# Designing a minibinder for a Devosia copper(I)-binding protein

The target is a copper(I)-binding protein from Devosia.

Target sequence: MLRFSSLLAFPFFILATIDVGAESHAHGEHVASIGELVVLHAWTMPARAGEDAVVFFEVENGGEAVLLRGGESEAAATVDVVGASMAADGTRSYQPVGAYSIPGGTMAFDPGGLGLRLNDLHFDLVEGQEVHLHLLLGSGELEMSVEVQPAGATAHSHAGHSH

Starting binder: EEKKLNLDAIQIEENQNKIHKKLEAYSEESGFNSRTIVAVILNKEVKESEVEEYLDANLKFIAIKFGLSEDKKEKLKKEILDIIKEIKKEEQ

Structure prediction before any mutation:
Amino acid sequence: MLRFSSLLAFPFFILATIDVGAESHAHGEHVASIGELVVLHAWTMPARAGEDAVVFFEVENGGEAVLLRGGESEAAATVDVVGASMAADGTRSYQPVGAYSIPGGTMAFDPGGLGLRLNDLHFDLVEGQEVHLHLLLGSGELEMSVEVQPAGATAHSHAGHSH
Amino acid sequence: EEKKLNLDAIQIEENQNKIHKKLEAYSEESGFNSRTIVAVILNKEVKESEVEEYLDANLKFIAIKFGLSEDKKEKLKKEILDIIKEIKKEEQ
């Protein structure tokens, strides 16, 4: 069972995903893997065509560091790795980070941290929709499905979305 | 190609860790994400002035949240900038 507060309470969502390493064996839903790298629960928020959207997920890397070079998606003109930045007035924006070396162990790509940005969307991303994202890794790719969450409610993610 | 990319991943991780170790004490339960900061400031496509501005903004946040004196904040900034300079020199 996963606990999520709300999308509007990003800290709760992030904390829940970090803490949920419990012994659930529901790895089949929204889980993608290549070698010892496992990516879980990829999600994004709704957005309009022509806007950007940022994709978040959990990572479990059972092996050595893996280079994340960026991504590709049919939903967007380009995909890049970004990191959250807070302006002096408290507004959040995202800065490109280039390639990122994913260390061994677990970490999360979350709204306050790292993400994959889908730039210049070709169409609206609507709640309940799934889009595909290819992570471009050192010498390979990892395809995954990204769930478009409700605008105000990662409540759905904690209320029974276990995967 | 594949061997070169694997060495790059290891080297990049080592560089990330050099700076991450300076910031990891502030990442716990604060909502502050030191891995993200490290990733942004080591991005080769970001101008040095933009790196410094980004680092300043984040260190200001850390100083307020953790009660760092201005002297400690500036010392930490200089240490991180020096590490970045050494990393970029070695990448030449």

Every structure and binding call here comes from prediction rather than measurement.

## Trial 1: Arg35Lys/Asn43Lys

Problem: The binder's Arg35 packs against target Met107, while Asn43 hydrogen-bonds to the Pro96 backbone and touches Val97. Can lysine fill both roles?

Solution: The calculation strongly disfavors the pair, finding no reliable binding pose. Lysine may be too long to reproduce Asn43's backbone bond, though either replacement could be responsible.

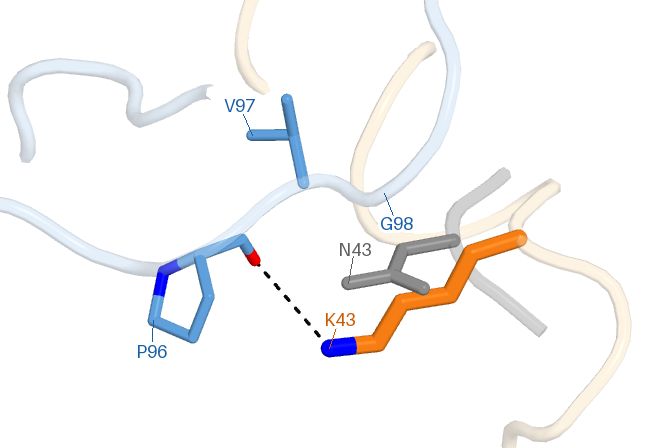
Asn43Lys near target Pro96 and Val97, with the old side chain gray, the new one orange and target residues blue. Each close-up shows one of several predicted models, with close polar atoms joined by dashes; the text follows the consensus of the predictions, so the two can differ.

## Trial 2: Leu5Ile/Ile10Thr

Problem: Leu5 rests on target Gly138, and Ile10 grazes Glu64. What do these replacements do to the first helix?

Solution: Predicted affinity is lower. Neither new residue holds a contact, and binder Glu2 leaves target Ser139. Isoleucine, branching closer to the backbone, may lack leucine's reach.

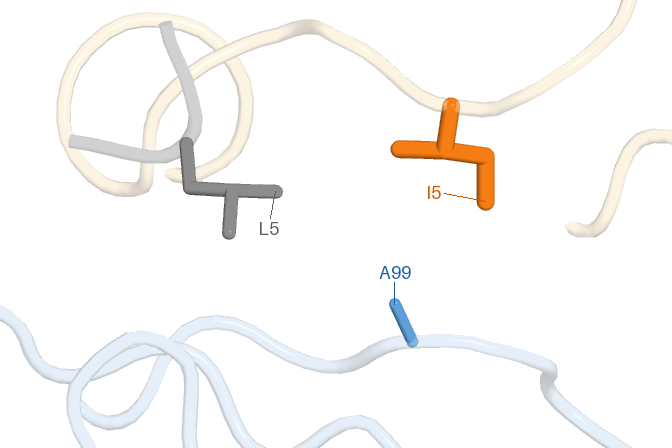
Leu5Ile near target Ala99, with the old binder overlaid on the new pose.

## Trial 3: Glu13Ala/Ser34Pro

Problem: Glu13 lies against target Ala65 and Pro103, while Ser34 has no stable contact. How do alanine and proline fare?

Solution: The pair is predicted to strengthen binding and is carried forward. Ala13 only brushes Ala65 and Ser101, and Pro34 makes no lasting contact. Binder Phe61 gains target Met86, while Leu5 loses Gly138. Removing a charge beside nonpolar residues may help, as may proline stiffening the start of the second helix.

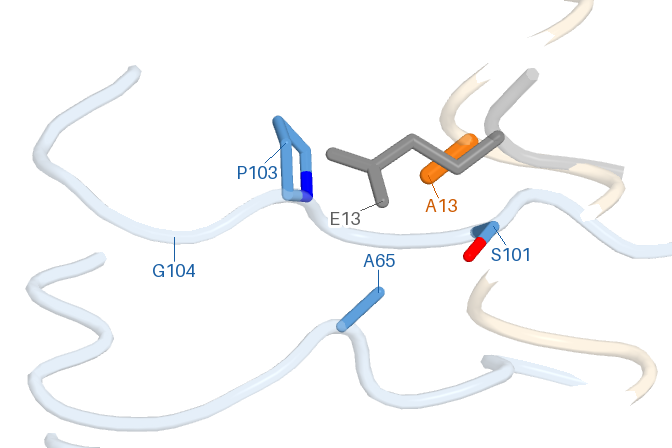
Glu13Ala beside target Ala65, Ser101 and Pro103.

## Trial 4: Ala39Gly/Asn43Arg

Problem: Ala39 nestles against target Val97 and Tyr100, and Asn43 bonds to the backbone of Pro96 and Val97. Can one shrink while the other grows?

Solution: Predicted affinity is far lower, with no dependable pose. Glycine removes a packing methyl group and tends to loosen helices, while arginine probably overshoots asparagine's backbone partners.

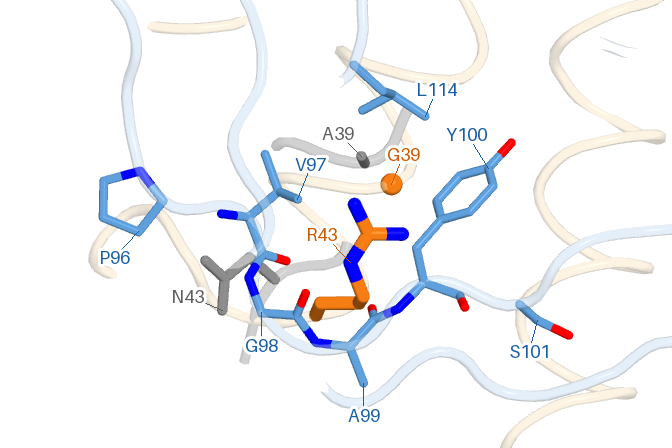
Ala39Gly/Asn43Arg overlaid on the earlier pose, near target Pro96, Val97 and Tyr100.

## Trial 5: Ala9Pro/Asn43Leu

Problem: Ala9 touches target Ala65, Val66 and Leu67, and its backbone hydrogen-bonds to Ser101. Asn43 holds the backbone of Pro96 and Val97. Do proline and leucine suit these sites?

Solution: They are heavily disfavored by the calculation, which settles on no convincing complex. Proline likely distorts the first helix, and leucine's side chain cannot hydrogen-bond.

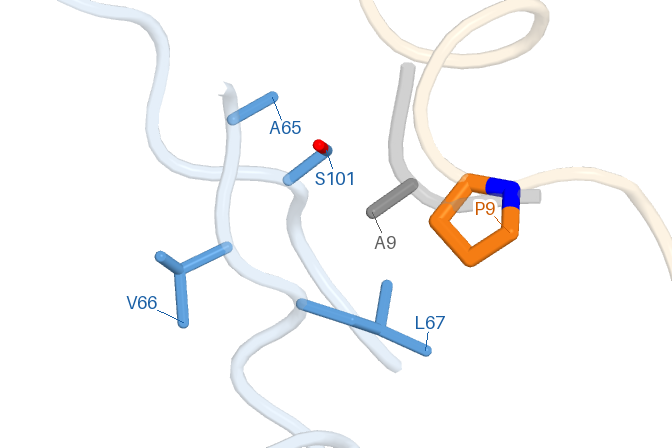
Ala9Pro overlaid on the earlier pose, beside target Ala65, Val66, Leu67 and Ser101.

## Trial 6: Phe32Ser/Ala39Val

Problem: Phe32 has no steady partner, and Ala39 meets target Val97 and Tyr100. What happens with a smaller loop residue and a larger helix residue?

Solution: Binding is predicted to weaken greatly. Val39 keeps both partners and Ser32 skims Gly113, but the pose shifts: binder Asn58 gains a bond to the target's Met86 backbone, and Ala9 loses Val66. Valine's bulk may force the move.

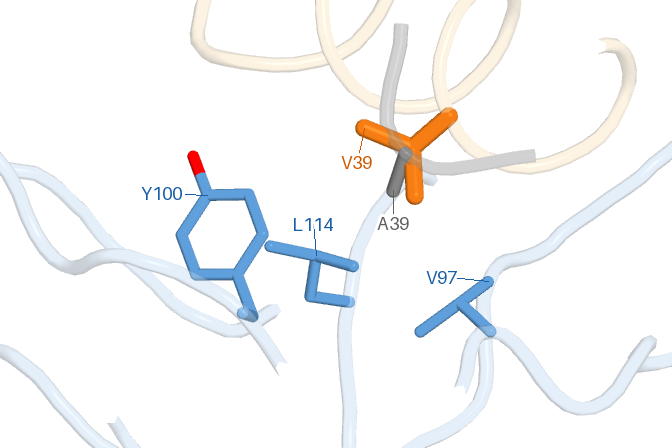
Ala39Val against target Val97, Tyr100 and Leu114.

## Trial 7: Tyr54Ser/Phe61Ile

Problem: Tyr54 lightly touches target Ala84, Ser85 and Gln95, and Phe61 packs against Met86. Does the third helix need these rings?

Solution: The calculation disfavors their removal. Ile61 still reaches Met86, but Ser54 loses touch with the target. Broad rings probably cover this strand surface better.

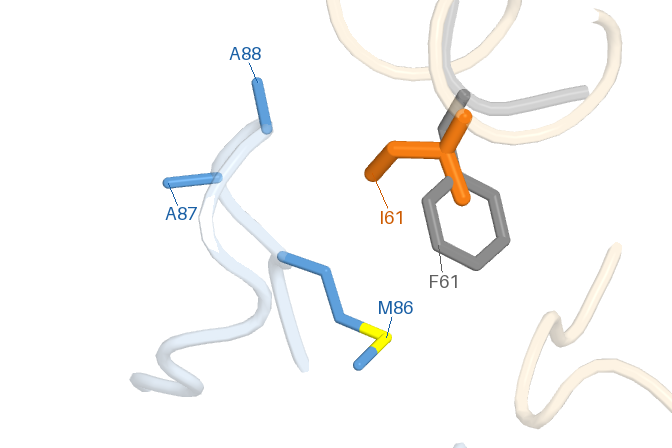
Phe61Ile beside target Met86, Ala87 and Ala88.

## Trial 8: Ile12Ser/Gln16Leu

Problem: Ile12 contacts target Ser101. Gln16 lies along Tyr100 and Ser101, bonding to the latter's backbone. Can the polar and nonpolar roles trade places?

Solution: Predicted affinity falls sharply, and no trustworthy pose emerges. Serine offers little packing surface and leucine cannot make glutamine's bond, so both losses may count.

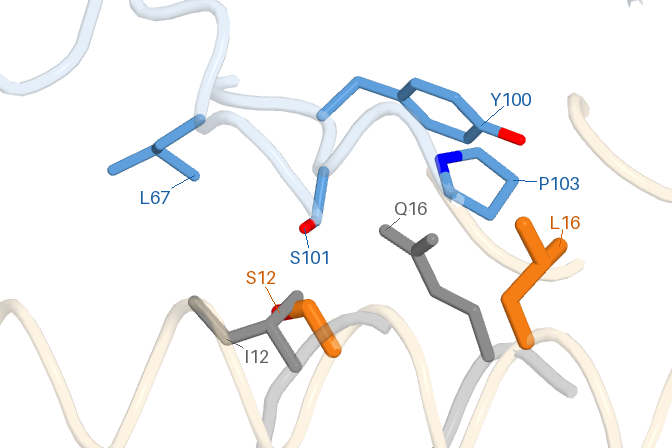
Ile12Ser/Gln16Leu overlaid on the earlier pose, near target Tyr100 and Ser101.

## Trial 9: Tyr54Phe/Asn58Gln

Problem: Tyr54 sits loosely by target Ala84, Ser85 and Gln95, and Asn58 has no regular contact. What comes of dropping a hydroxyl and lengthening an amide?

Solution: Predicted affinity is much higher, making this the best design so far. Phe54 packs on Ser85 and Gln95, while Gln58 touches Ser85 and bonds to the Met86 backbone, plausibly thanks to its extra reach. A binder loop also engages: Gly31's backbone bonds to target Arg92, Phe32 meets Met86, and Asn33 bonds to Asp110. Neither replacement can be credited alone.

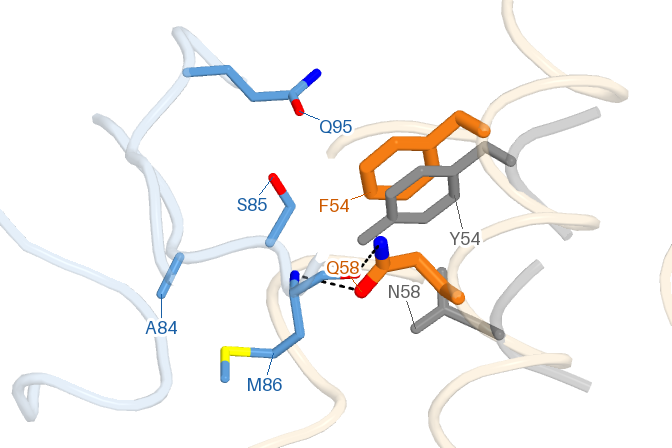
Tyr54Phe/Asn58Gln along target Ala84, Ser85, Met86 and Gln95.

## Trial 10: Thr36Ile/Phe61Glu

Problem: Thr36 packs on target Gly83 and Ala84 and bonds to the backbone of Ala84 and Gly113. Phe61 covers Met86 and Gly90. How are isoleucine and glutamate received?

Solution: The calculation strongly disfavors them and yields no credible pose. Isoleucine likely crowds a tight site while lacking threonine's hydroxyl, and glutamate brings charge to a nonpolar patch.

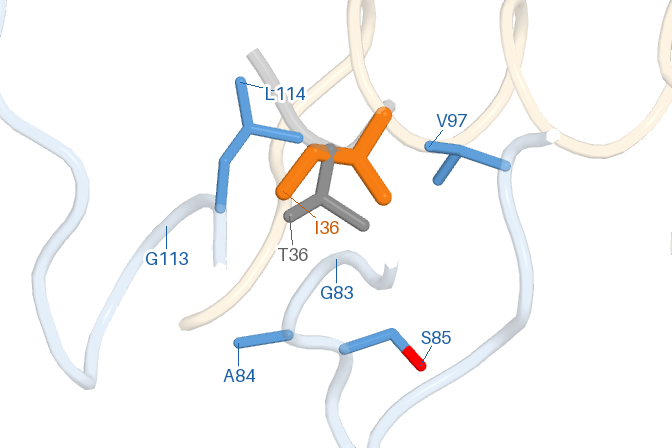
Thr36Ile among target Gly83, Ala84, Gly113 and Leu114.

## Trial 11: Ala9Ser/Phe61Trp

Problem: Ala9 fits against target Ala65, Val66 and Leu67, and Phe61 against Met86 and Gly90. Is there room for larger residues?

Solution: The pair is predicted to weaken binding. Ser9 adds a bond to the Ala65 backbone but loses Val66, and Trp61 retains only Met86. Binder Phe32, Asn33 and Arg35 also shed contacts, suggesting that added bulk unsettles the wider fit.

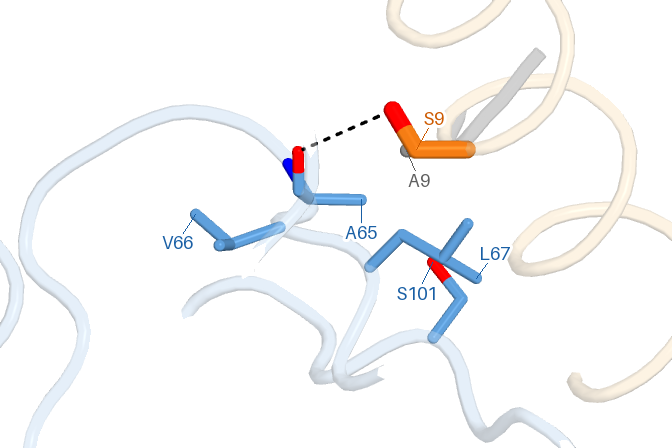
Ala9Ser beside target Ala65, Val66, Leu67 and Ser101.

## Trial 12: Phe54Leu/Phe61Ala

Problem: Phe54 leans on target Ser85 and Gln95, and Phe61 on Met86 and Gly90. Will smaller nonpolar side chains serve?

Solution: Predicted affinity is far lower. Neither keeps a steady contact, and binder Gly31 and Asn33 lose their hydrogen bonds to the target. The rings seem to help hold that loop in position.

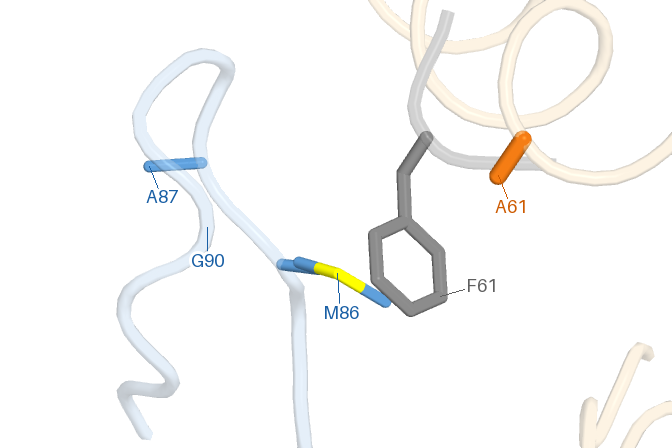
Phe61Ala near target Met86, Ala87 and Gly90.

## Trial 13: Asp8Met/Ile12Leu

Problem: Asp8 makes no persistent contact, and Ile12 touches target Ser101. What do methionine and leucine change?

Solution: The calculation favors the pair, which joins the best design so far. Leu12 packs on both Tyr100 and Ser101, and Met8 brushes Leu67, although binder Ile10 leaves target Glu64 and Phe54 leaves Gln95. Better nonpolar coverage is a plausible reason, and both newcomers suit helices.

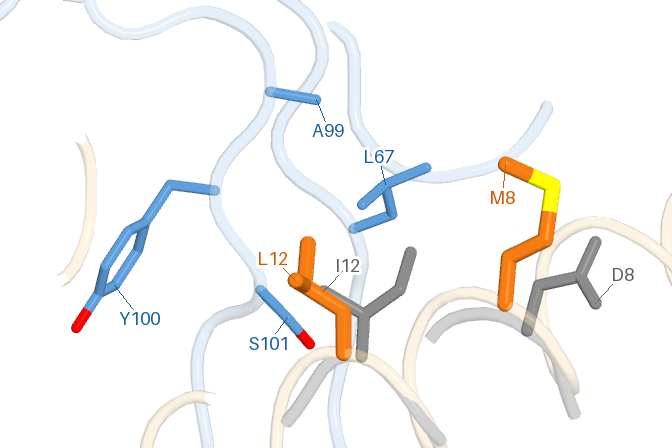
Asp8Met/Ile12Leu near target Leu67, Tyr100 and Ser101.

## Trial 14: Ala9Pro/Leu12Glu

Problem: Ala9 contacts target Ala65 through Leu67, with a backbone bond to Ser101, and Leu12 covers Tyr100 and Ser101. Can proline and glutamate stand in?

Solution: Binding is predicted to weaken markedly. Glu12 bonds to Ser101 but gives up Tyr100, while Pro9 loses Val66 and the backbone bond. Binder Leu5 and Gln16 lose packing as other contacts appear, suggesting a less well seated helix.

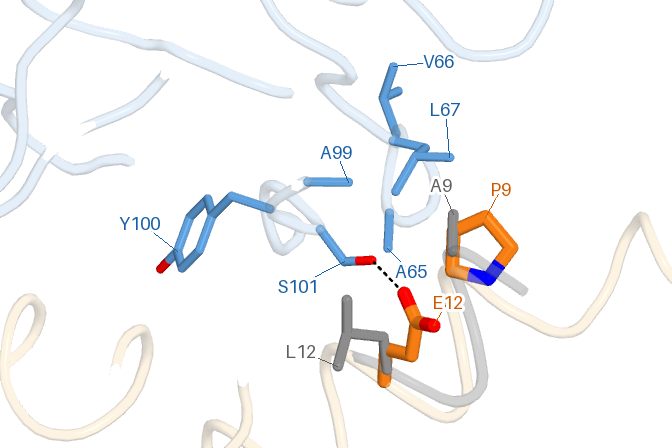
Ala9Pro/Leu12Glu near target Ala65, Leu67, Tyr100 and Ser101.

## Trial 15: Arg35Asn/Gln58Asp

Problem: Arg35 bonds to target Tyr100 and packs on Met107 and Leu114. Gln58 touches Ser85 and bonds to the Met86 backbone. Are shorter polar residues enough?

Solution: They are strongly disfavored by the calculation. Asn35 keeps only Leu114, Asp58 just grazes Ser85, and binder Phe32 and Asn33 lose contacts. Both replacements probably fall short of their hydrogen-bond partners.

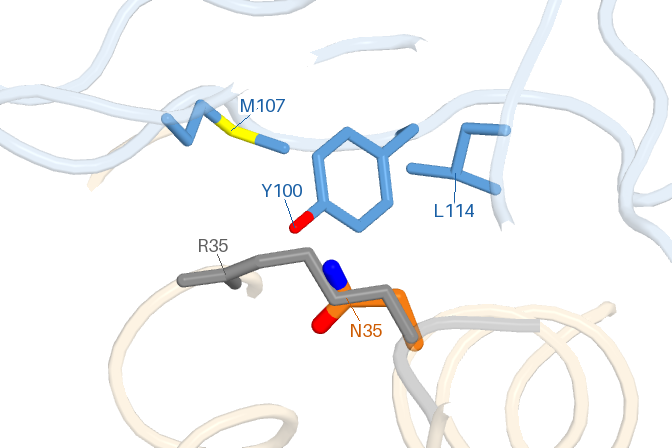
Arg35Asn near target Tyr100, Met107 and Leu114.

## Trial 16: Leu5Ile/Thr36Val

Problem: Leu5 rests on target Gly138 and Ser139, and Thr36 bonds to the backbone of Ala84 and Gly113. Do similarly sized substitutes work?

Solution: Predicted affinity is lower. Ile5 keeps only Gly138. Val36 packs on Gly83, Gly113 and Leu114 without hydrogen bonds, and binder residues 31 to 33 lose contacts. Valine mimics threonine's shape, so the missing hydroxyl is a likely contributor.

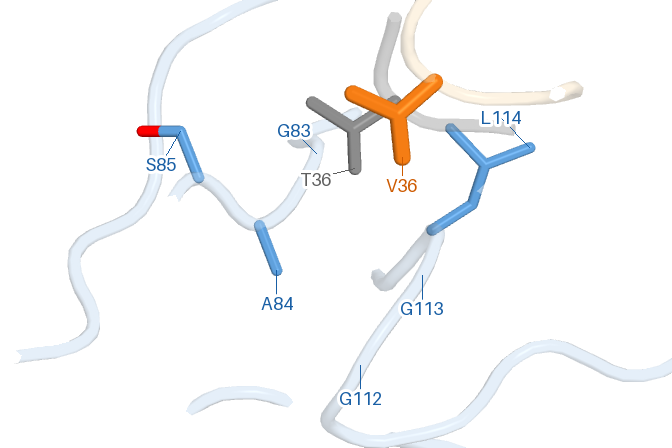
Thr36Val among target Gly83, Ala84, Gly113 and Leu114.

## Trial 17: Ala9Pro/Ala39Pro

Problem: Ala9 sits against target Ala65 through Leu67, and Ala39 against Val97 and Tyr100. Can both sites take proline?

Solution: The calculation heavily disfavors this, producing no reliable pose. Proline lacks the backbone hydrogen that helices depend on, so both helices may be distorted where they meet the target.

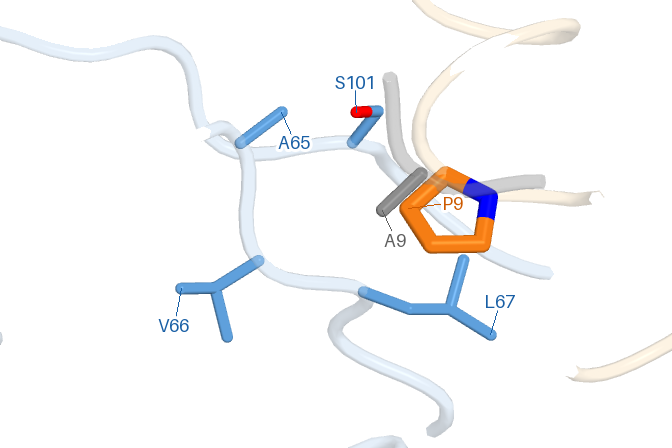
Ala9Pro beside target Ala65, Val66, Leu67 and Ser101.

## What this target wants

The best design overall comes from trial 13 and carries Asp8Met/Ile12Leu/Glu13Ala/Ser34Pro/Tyr54Phe/Asn58Gln. Its predicted affinity is far higher than the starting binder's, and its interface is modelled with confidence.

Final binder: EEKKLNLMAIQLAENQNKIHKKLEAYSEESGFNPRTIVAVILNKEVKESEVEEFLDAQLKFIAIKFGLSEDKKEKLKKEILDIIKEIKKEEQ

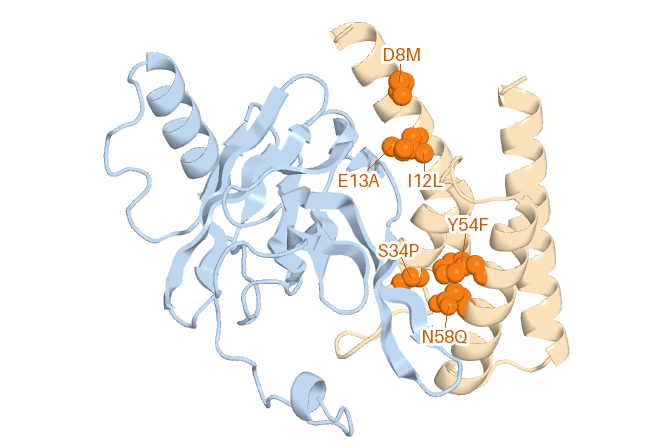
The final complex, with the target pale blue, the binder pale orange and changed side chains as orange spheres.

Because replacements came in pairs, preferences at single positions are inferences. The predictions favor alanine at binder positions 9 and 39, close against target Ala65 through Leu67 and Val97/Tyr100 respectively. They favor leucine at 5 and 12, and phenylalanine at 54 and 61, over target Ser85 and Met86 through Gly90.

Polar side chains need the reach to bond with the target's backbone: Gln16 to Ser101, Thr36 to Ala84 and Gly113, Asn43 to Val97, and Gln58 to Met86. Binder Arg35 and the loop from 31 to 33 complete the interface around target Tyr100, Arg92 and Asp110.

The predictions argue against proline at 9 or 39, glutamate at 12 or 61, shrinking or enlarging the rings, and trading backbone-binding polar groups for nonpolar ones.